# Mutating an antibody against DndE

The target is the DNA sulfur modification protein DndE from Bacillaceae.

Target sequence: MNFRLKTTEEVAEILKELQSTTNLRPNLLSRIAISLSVLEKSIPNYVESDLNGLDFNRATLTGDQDYFYKAIITQHFGKPLTEEEYFPDLFNAHLTRGIEILSNEYKHLGNYEKLLNYLVNISITQLGEV

Starting antibody Fv: VH: QVQLVQSGAEVAKPGTSVKLSCKASGYISPGYEIQWVKQRPGQGLEWIGTIDPESGETGYAQKFQGKATLTADKSSKTVYMHLSSLASEDSAVYYCAREEAVGGDEPEYWGQGTSVTVSS VL: DIVMTQSHLSMSTSLGDPVSITCKASQDIGYNIAWYQQKPGQSPRRLIYSLFIRDIGVPDRFTGSGAGTDFTFTISSVQAEDLAVYYCQQYLNDPYTFGGGTKLEIK

Predicted complex (target, then binder):
Amino acid sequence: MNFRLKTTEEVAEILKELQSTTNLRPNLLSRIAISLSVLEKSIPNYVESDLNGLDFNRATLTGDQDYFYKAIITQHFGKPLTEEEYFPDLFNAHLTRGIEILSNEYKHLGNYEKLLNYLVNISITQLGEV
Amino acid sequence: QVQLVQSGAEVAKPGTSVKLSCKASGYISPGYEIQWVKQRPGQGLEWIGTIDPESGETGYAQKFQGKATLTADKSSKTVYMHLSSLASEDSAVYYCAREEAVGGDEPEYWGQGTSVTVSS
Amino acid sequence: DIVMTQSHLSMSTSLGDPVSITCKASQDIGYNIAWYQQKPGQSPRRLIYSLFIRDIGVPDRFTGSGAGTDFTFTISSVQAEDLAVYYCQQYLNDPYTFGGGTKLEIK
């Protein structure tokens, strides 16, 4: 069972920029990214190359809430996942897509306060849809 | 919270061996490794090797191949470093450390160090 | 083996001033660099890893930057408790080599 996840270099650079501008730690940004990615109905593209970015431990990424992230990714996938199917590849696919969404929204919104408002409003909408 | 507790100071004669221990307390998340670092008096840090406590897989700096041997006992959450054929250059403080992954909720944990003195 | 070179054995600074410590890798290590602080008689403490990420509890006056083979560790406003030896380390490939260390001193 693999407990390590290595990002693309592009994801690493986005995490670096977002940490600098928002003062949020990369593991928190990654958790937000997963949550954003599952709002897209399609299955994210698997990352097959360019894994030269940051190296995460699974426990670090999800903290005490790994069950929650596994549950929302499994529900999004639409059928049961084995541990090997869930992590690291599918998790990394969601992380990669979610970080791009987060980065694009931050650039569009232009500041941290607007990003927080956006994330709160998405959470309200997500609860209403579930 | 994790603490790494290392065994006590060793005084040994040249040509003998010692076995140092590093015991983790608290929760141990999977997917981490324990690294070992040497520091001679007044000198810098020197990486010895690493061990995955779950699989027992190891990696060593070439300088320490044949000098240091890393093993793990999963039931006691303890890793060991055996130093063989001791010589004066082996007199140092030896640290164990648990590497934490990116962005963790906990800092990287280091043991307090074990002093080894090789004298006749 | 990847060689990590810290060209300055020591650096002197004044309290409140910025200081930067450099480290060069013998090959591209990507984000696989950490910075350690060691005070006299203490175990090393990791301050920065993955190039730019501060460890938990590390004040934001400590930063890491760089790319490829050239890396910089910066203290934006030196405080008395920052007097220590600072080491860079690469962890791209075994052996995870350290730089030689740079001692920070107060004038």

The site spans a helical face from Glu9 to Gln19, the Arg25–Asn27 turn, the Asp50–Thr60 stretch and residues near the N-terminus. VH and VL are each numbered sequentially; residues without either label belong to DndE. All structures and binding effects here come from computation, not experiment. Each trial is compared with the reference, the best design so far.

## 1. VH Gly103 to Tyr, VH Gly104 to Asn

VH Gly103's backbone hydrogen-bonds to Asn27, while VH Gly104 grazes Arg25, Asn27 and Thr60. Does the variant retain, exceed or fall short of the reference's predicted binding?

Result: It falls short. The tyrosine hydrogen-bonds to Arg25, Asn27, Asp55 and Asn57, and the asparagine meets Thr60. Losses elsewhere, including VH Asp105's salt bridge to Arg31, may outweigh these gains.

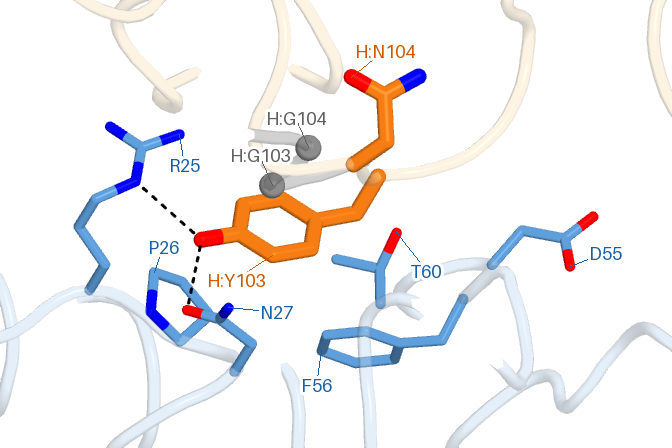
VH Gly103 to Tyr and Gly104 to Asn, overlaid near Arg25, Asn27 and Thr60, with old side chains gray, new ones orange and target residues blue. These views use one predicted model apiece and draw its polar contacts as dashes; the text counts only contacts that most of the models share.

## 2. VH Gly31 to Glu, VL Phe52 to Tyr

VH Gly31's backbone bonds to Asn57. VL Phe52 lies against Lys16, Gln19 and Leu54. Is predicted binding better, worse or tied?

Result: Better, and both mutations enter the reference. The glutamate rests on Phe3, its backbone bonding to Arg4. The tyrosine hydrogen-bonds to Gln19 and Lys16's backbone. Its hydroxyl plausibly suits this polar patch, though either mutation could be responsible.

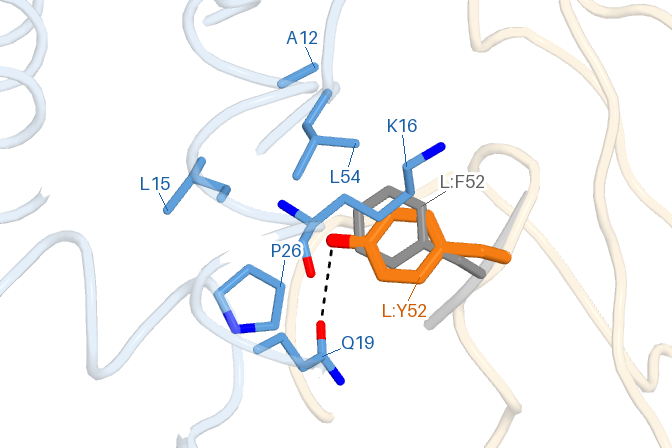
VL Phe52 to Tyr near Lys16, Gln19 and Leu54.

## 3. VH Tyr32 to Phe, VH Glu100 to Asp

VH Tyr32 only brushes Arg4, and VH Glu100 has no lasting target contact. How does predicted binding shift, if at all?

Result: Sharply downward. The antibody cannot be placed reliably, which the sparse original contacts do not explain.

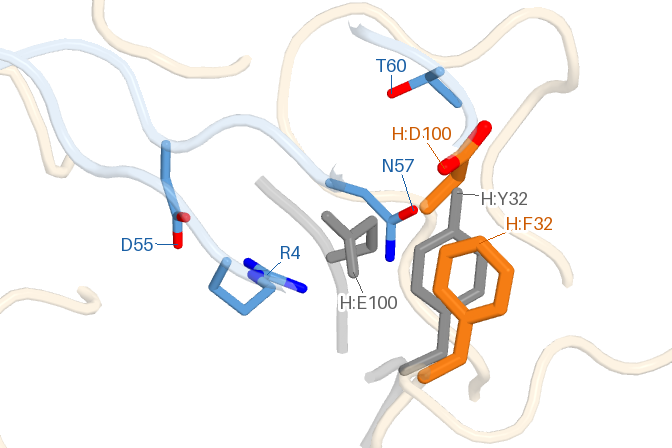
VH Tyr32 to Phe and Glu100 to Asp, overlaid on the earlier pose near Arg4 and Asp55.

## 4. VH Glu100 to Val, VL Ser50 to Arg

VH Glu100 makes no stable contact, and VL Ser50 skims Leu54. Does modelled binding hold, exceed the reference or fall short?

Result: It falls far short. The valine remains unengaged, while the arginine forms a salt bridge with Glu13 and bonds to the Asn52 and Gly53 backbone. However, the pose moves and VL Tyr31 loses its packing on Ala12 and Glu13, suggesting that arginine crowds its neighbor.

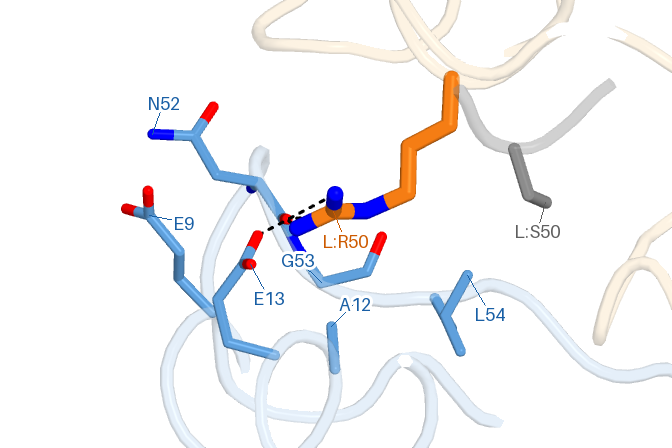
VL Ser50 to Arg near Glu13, Asn52, Gly53 and Leu54.

## 5. VH Glu33 to Tyr, VL Leu92 to Lys

VH Glu33 has no consistent partner, and VL Leu92 rests against Leu51. Better, worse or a tie for predicted binding?

Result: Better, so both are carried forward. The tyrosine just reaches Arg4, while the lysine hydrogen-bonds to Asn52 and Asp50's backbone. A flexible donor seems suited to this loop's oxygens, although its contribution is not isolated.

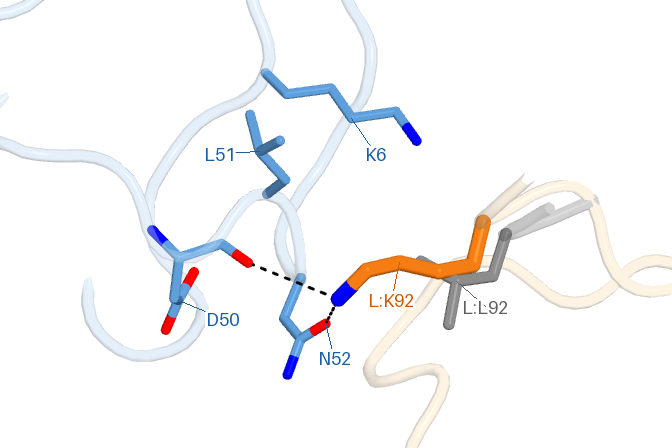
VL Leu92 to Lys near Asp50, Leu51 and Asn52.

## 6. VH Tyr33 to Arg, VH Val102 to Ile

VH Tyr33 grazes Arg4. VH Val102 contacts Pro26 and Leu54–Phe56, with backbone bonds to Asp55 and Thr60. Which way does predicted binding move, if any?

Result: It hardly moves, and the reference stays. The arginine also grazes Arg4, but the isoleucine only brushes Asn57 and Thr60. The contacts do not explain why losing so much costs so little.

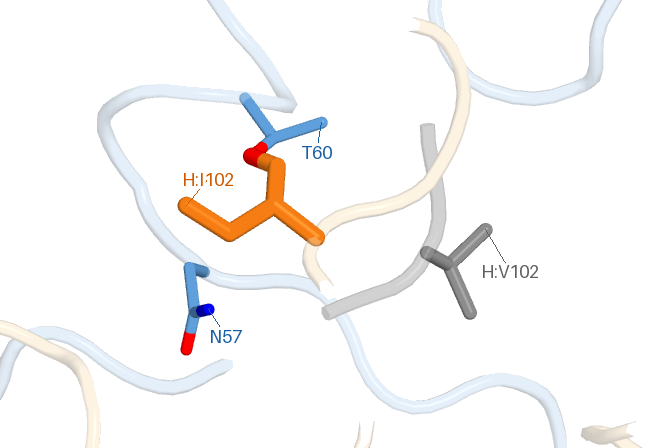
VH Val102 to Ile, overlaid near Asn57 and Thr60.

## 7. VH Glu99 to Leu, VL Lys92 to His

VH Glu99 sits near the similarly charged Asp55, and VL Lys92 bonds to Asp50 and Asn52. Does the variant match, exceed or fall short of the reference's computed binding?

Result: It falls far short, with no dependable pose. Histidine may lack lysine's reach, or the glutamate may help despite its acidic neighbor.

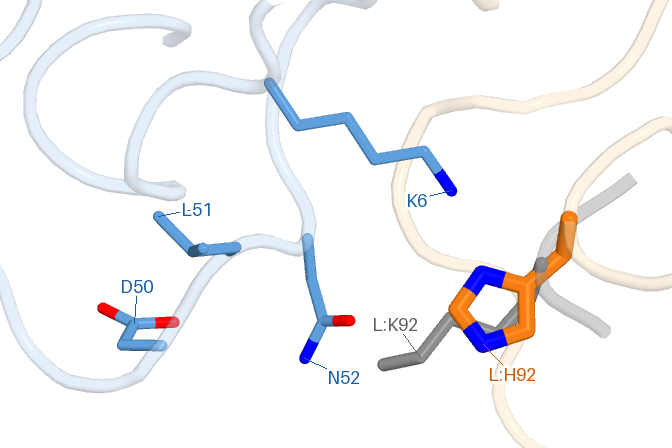
VL Lys92 to His near Asp50 and Asn52.

## 8. VH Gly104 to Ala, VL Tyr52 to Val

VH Gly104's backbone bonds to Arg25. VL Tyr52 leans on Lys16 and hydrogen-bonds to Gln19. Is predicted binding better, worse or tied?

Result: Far worse, with no convincing placement. Valine has neither ring nor hydroxyl and probably cannot replace those contacts, though the two mutations are not separated here.

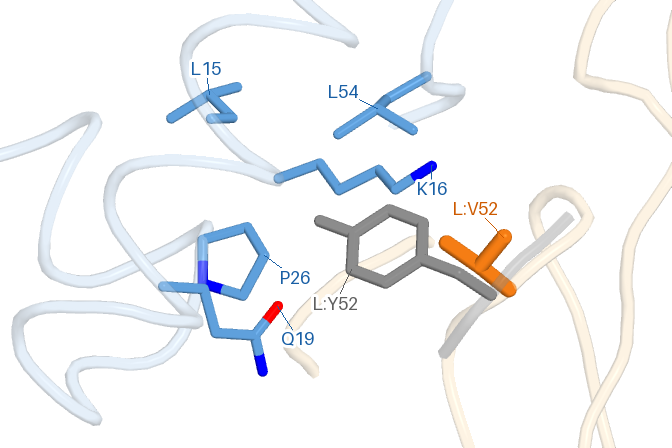
VL Tyr52 to Val near Lys16 and Gln19.

## 9. VH Gly103 to Arg, VL Ile53 to Phe

VH Gly103's backbone now bonds to Arg25, and VL Ile53 touches Leu54. How does expected binding shift?

Result: Steeply downward, leaving the pose uncertain. Arginine brings bulk and positive charge toward Arg25. Together with trial 1, this hints that VH 103 prefers glycine, but the larger VL residue could also interfere.

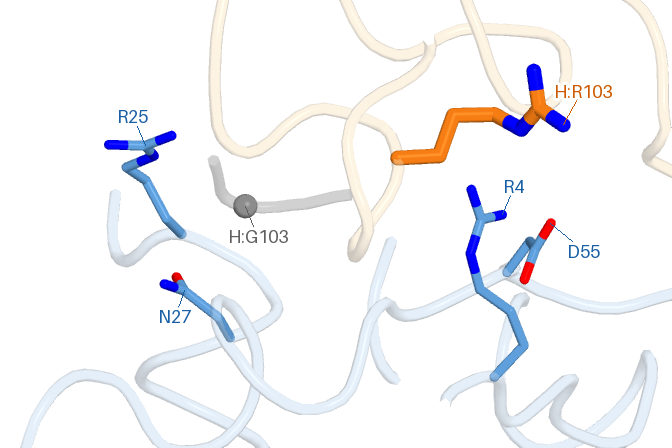
VH Gly103 to Arg, overlaid on the earlier pose near Arg25 and Asn27.

## 10. VH Tyr32 to Phe, VL Tyr52 to Ile

VH Tyr32 lightly touches Arg4, Asn57 and Thr60, while VL Tyr52 engages Lys16 and Gln19. Is the reference's predicted binding retained, exceeded or missed?

Result: Missed by far, without a reliable pose. Isoleucine's side chain cannot hydrogen-bond to Gln19, but the VH mutation also appeared in trial 3, so either may contribute.

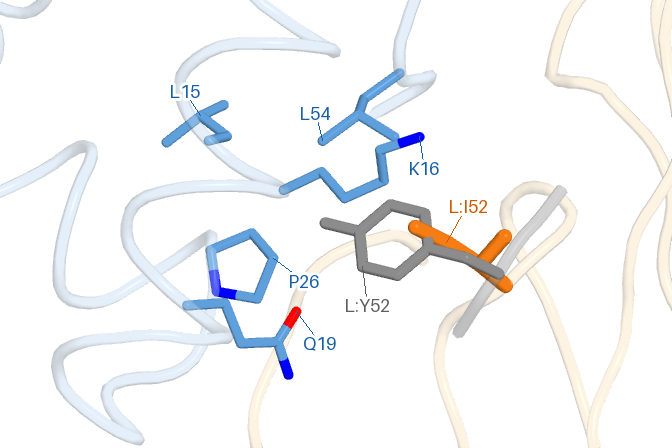
VL Tyr52 to Ile near Lys16 and Gln19.

## 11. VH Ala101 to Asn, VL Tyr31 to Trp

VH Ala101 sits against Phe56 and Asn57. VL Tyr31 covers Glu9, Ala12, Glu13, Gly53 and Leu54, hydrogen-bonding to Glu13 and Asn52. Better, worse or tied in modelled binding?

Result: Far worse. Both replacements keep the packing, and tryptophan adds Lys16. However, the Glu13 hydrogen bond disappears, as do bonds from VH Val102 to Thr60 and VL Asn32 to Leu51. Extra surface apparently cannot compensate.

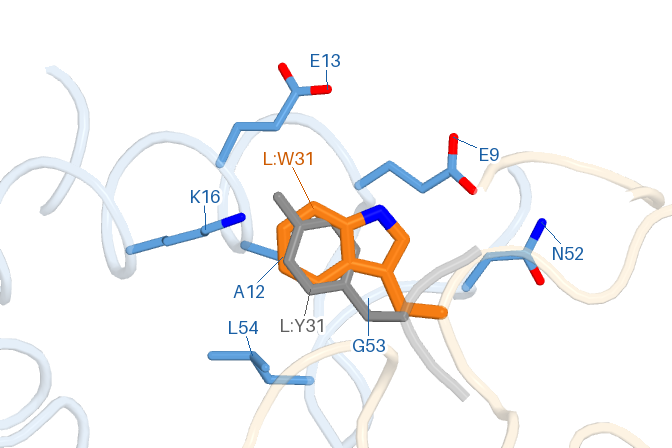
VL Tyr31 to Trp near Glu9, Glu13, Lys16 and Leu54.

## 12. VL Tyr52 to Arg, VL Tyr91 to Arg

VL Tyr52 contacts Lys16 and Gln19, and VL Tyr91 skims Lys6. Does predicted binding shift?

Result: It shifts far downward, and no trustworthy pose emerges. Both arginines would sit near target lysines, making repulsion plausible.

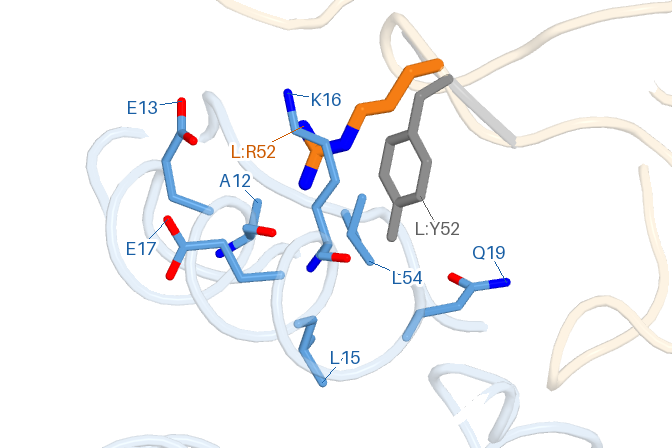
VL Tyr52 to Arg, overlaid on the earlier pose near Lys16 and Gln19.

## 13. VH Pro30 to Ile, VH Gly104 to Ala

VH Pro30 rests on Phe3, and VH Gly104's backbone bonds to Arg25. Does the variant retain, exceed or fall short of the reference's predicted binding?

Result: It exceeds it and becomes the reference. The isoleucine meets Ala59, VH Tyr33 takes up Phe3, and the alanine preserves the Arg25 bond. Added nonpolar packing may explain the gain. Alanine is tolerated here, pointing to the VL valine as trial 8's problem.

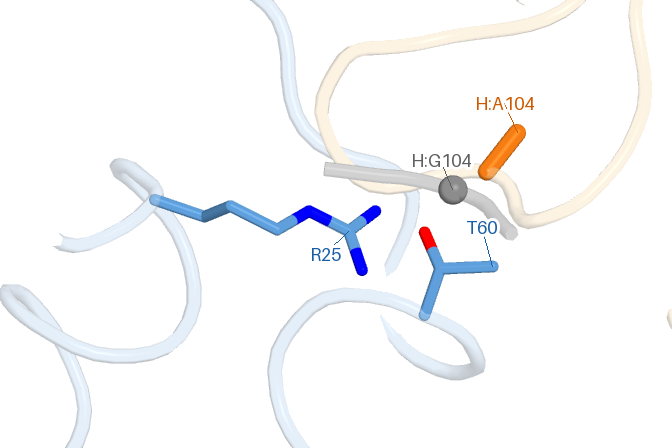
VH Gly104 to Ala near Arg25 and Thr60.

## 14. VL Asn32 to Phe, VL Tyr52 to Trp

VL Asn32 hydrogen-bonds to Lys6 and Leu51's backbone, while VL Tyr52 holds Lys16 and Gln19. Is predicted binding better, worse or tied?

Result: Far worse, with no credible placement. Phenylalanine cannot supply asparagine's side-chain hydrogen bonds, and tryptophan may be too large.

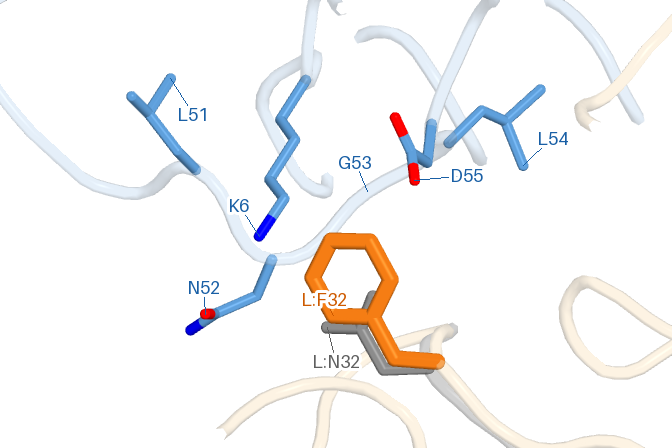
VL Asn32 to Phe near Lys6 and Leu51.

## What does DndE want from a binder?

The best design comes from trial 13. It has a confidently modelled interface and is predicted to bind far better than the start.

Final sequence: VH: QVQLVQSGAEVAKPGTSVKLSCKASGYISIEYYIQWVKQRPGQGLEWIGTIDPESGETGYAQKFQGKATLTADKSSKTVYMHLSSLASEDSAVYYCAREEAVGADEPEYWGQGTSVTVSS VL: DIVMTQSHLSMSTSLGDPVSITCKASQDIGYNIAWYQQKPGQSPRRLIYSLYIRDIGVPDRFTGSGAGTDFTFTISSVQAEDLAVYYCQQYKNDPYTFGGGTKLEIK

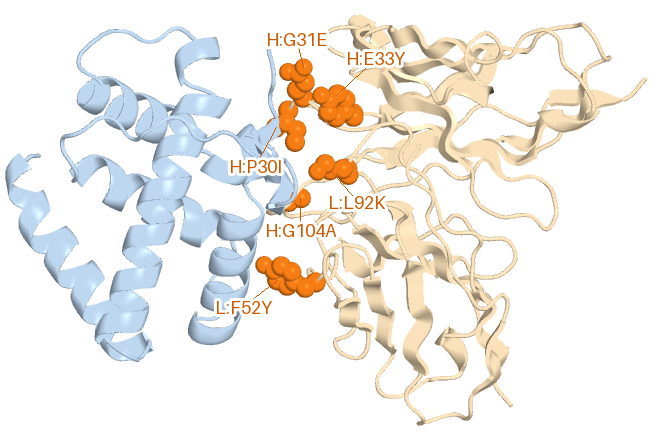
The final complex, with DndE pale blue, the antibody pale orange and changed side chains as orange spheres.

On VL, the predictions favor tyrosines that both pack and hydrogen-bond: Tyr31 at Glu13 and Tyr52 at Lys16 and Gln19. Polar VL Asn32 and Lys92 suit the Asp50–Asn52 loop.

On VH, they favor compact residues at 101–104, lying against Asp55–Asn57 and offering backbone bonds to Asp55, Thr60 and Arg25. VH Glu99 and Asp105 pair with Arg4 and Arg25, respectively, VH Glu31 and Tyr33 cover Phe3, and nonpolar VH Ile30 meets Ala59.

Because mutations came in pairs, individual preferences remain inferences. The predictions discourage bulk at VH 103, aliphatic or oversized residues at VL 52, arginine near target lysines, and new contacts that displace established ones.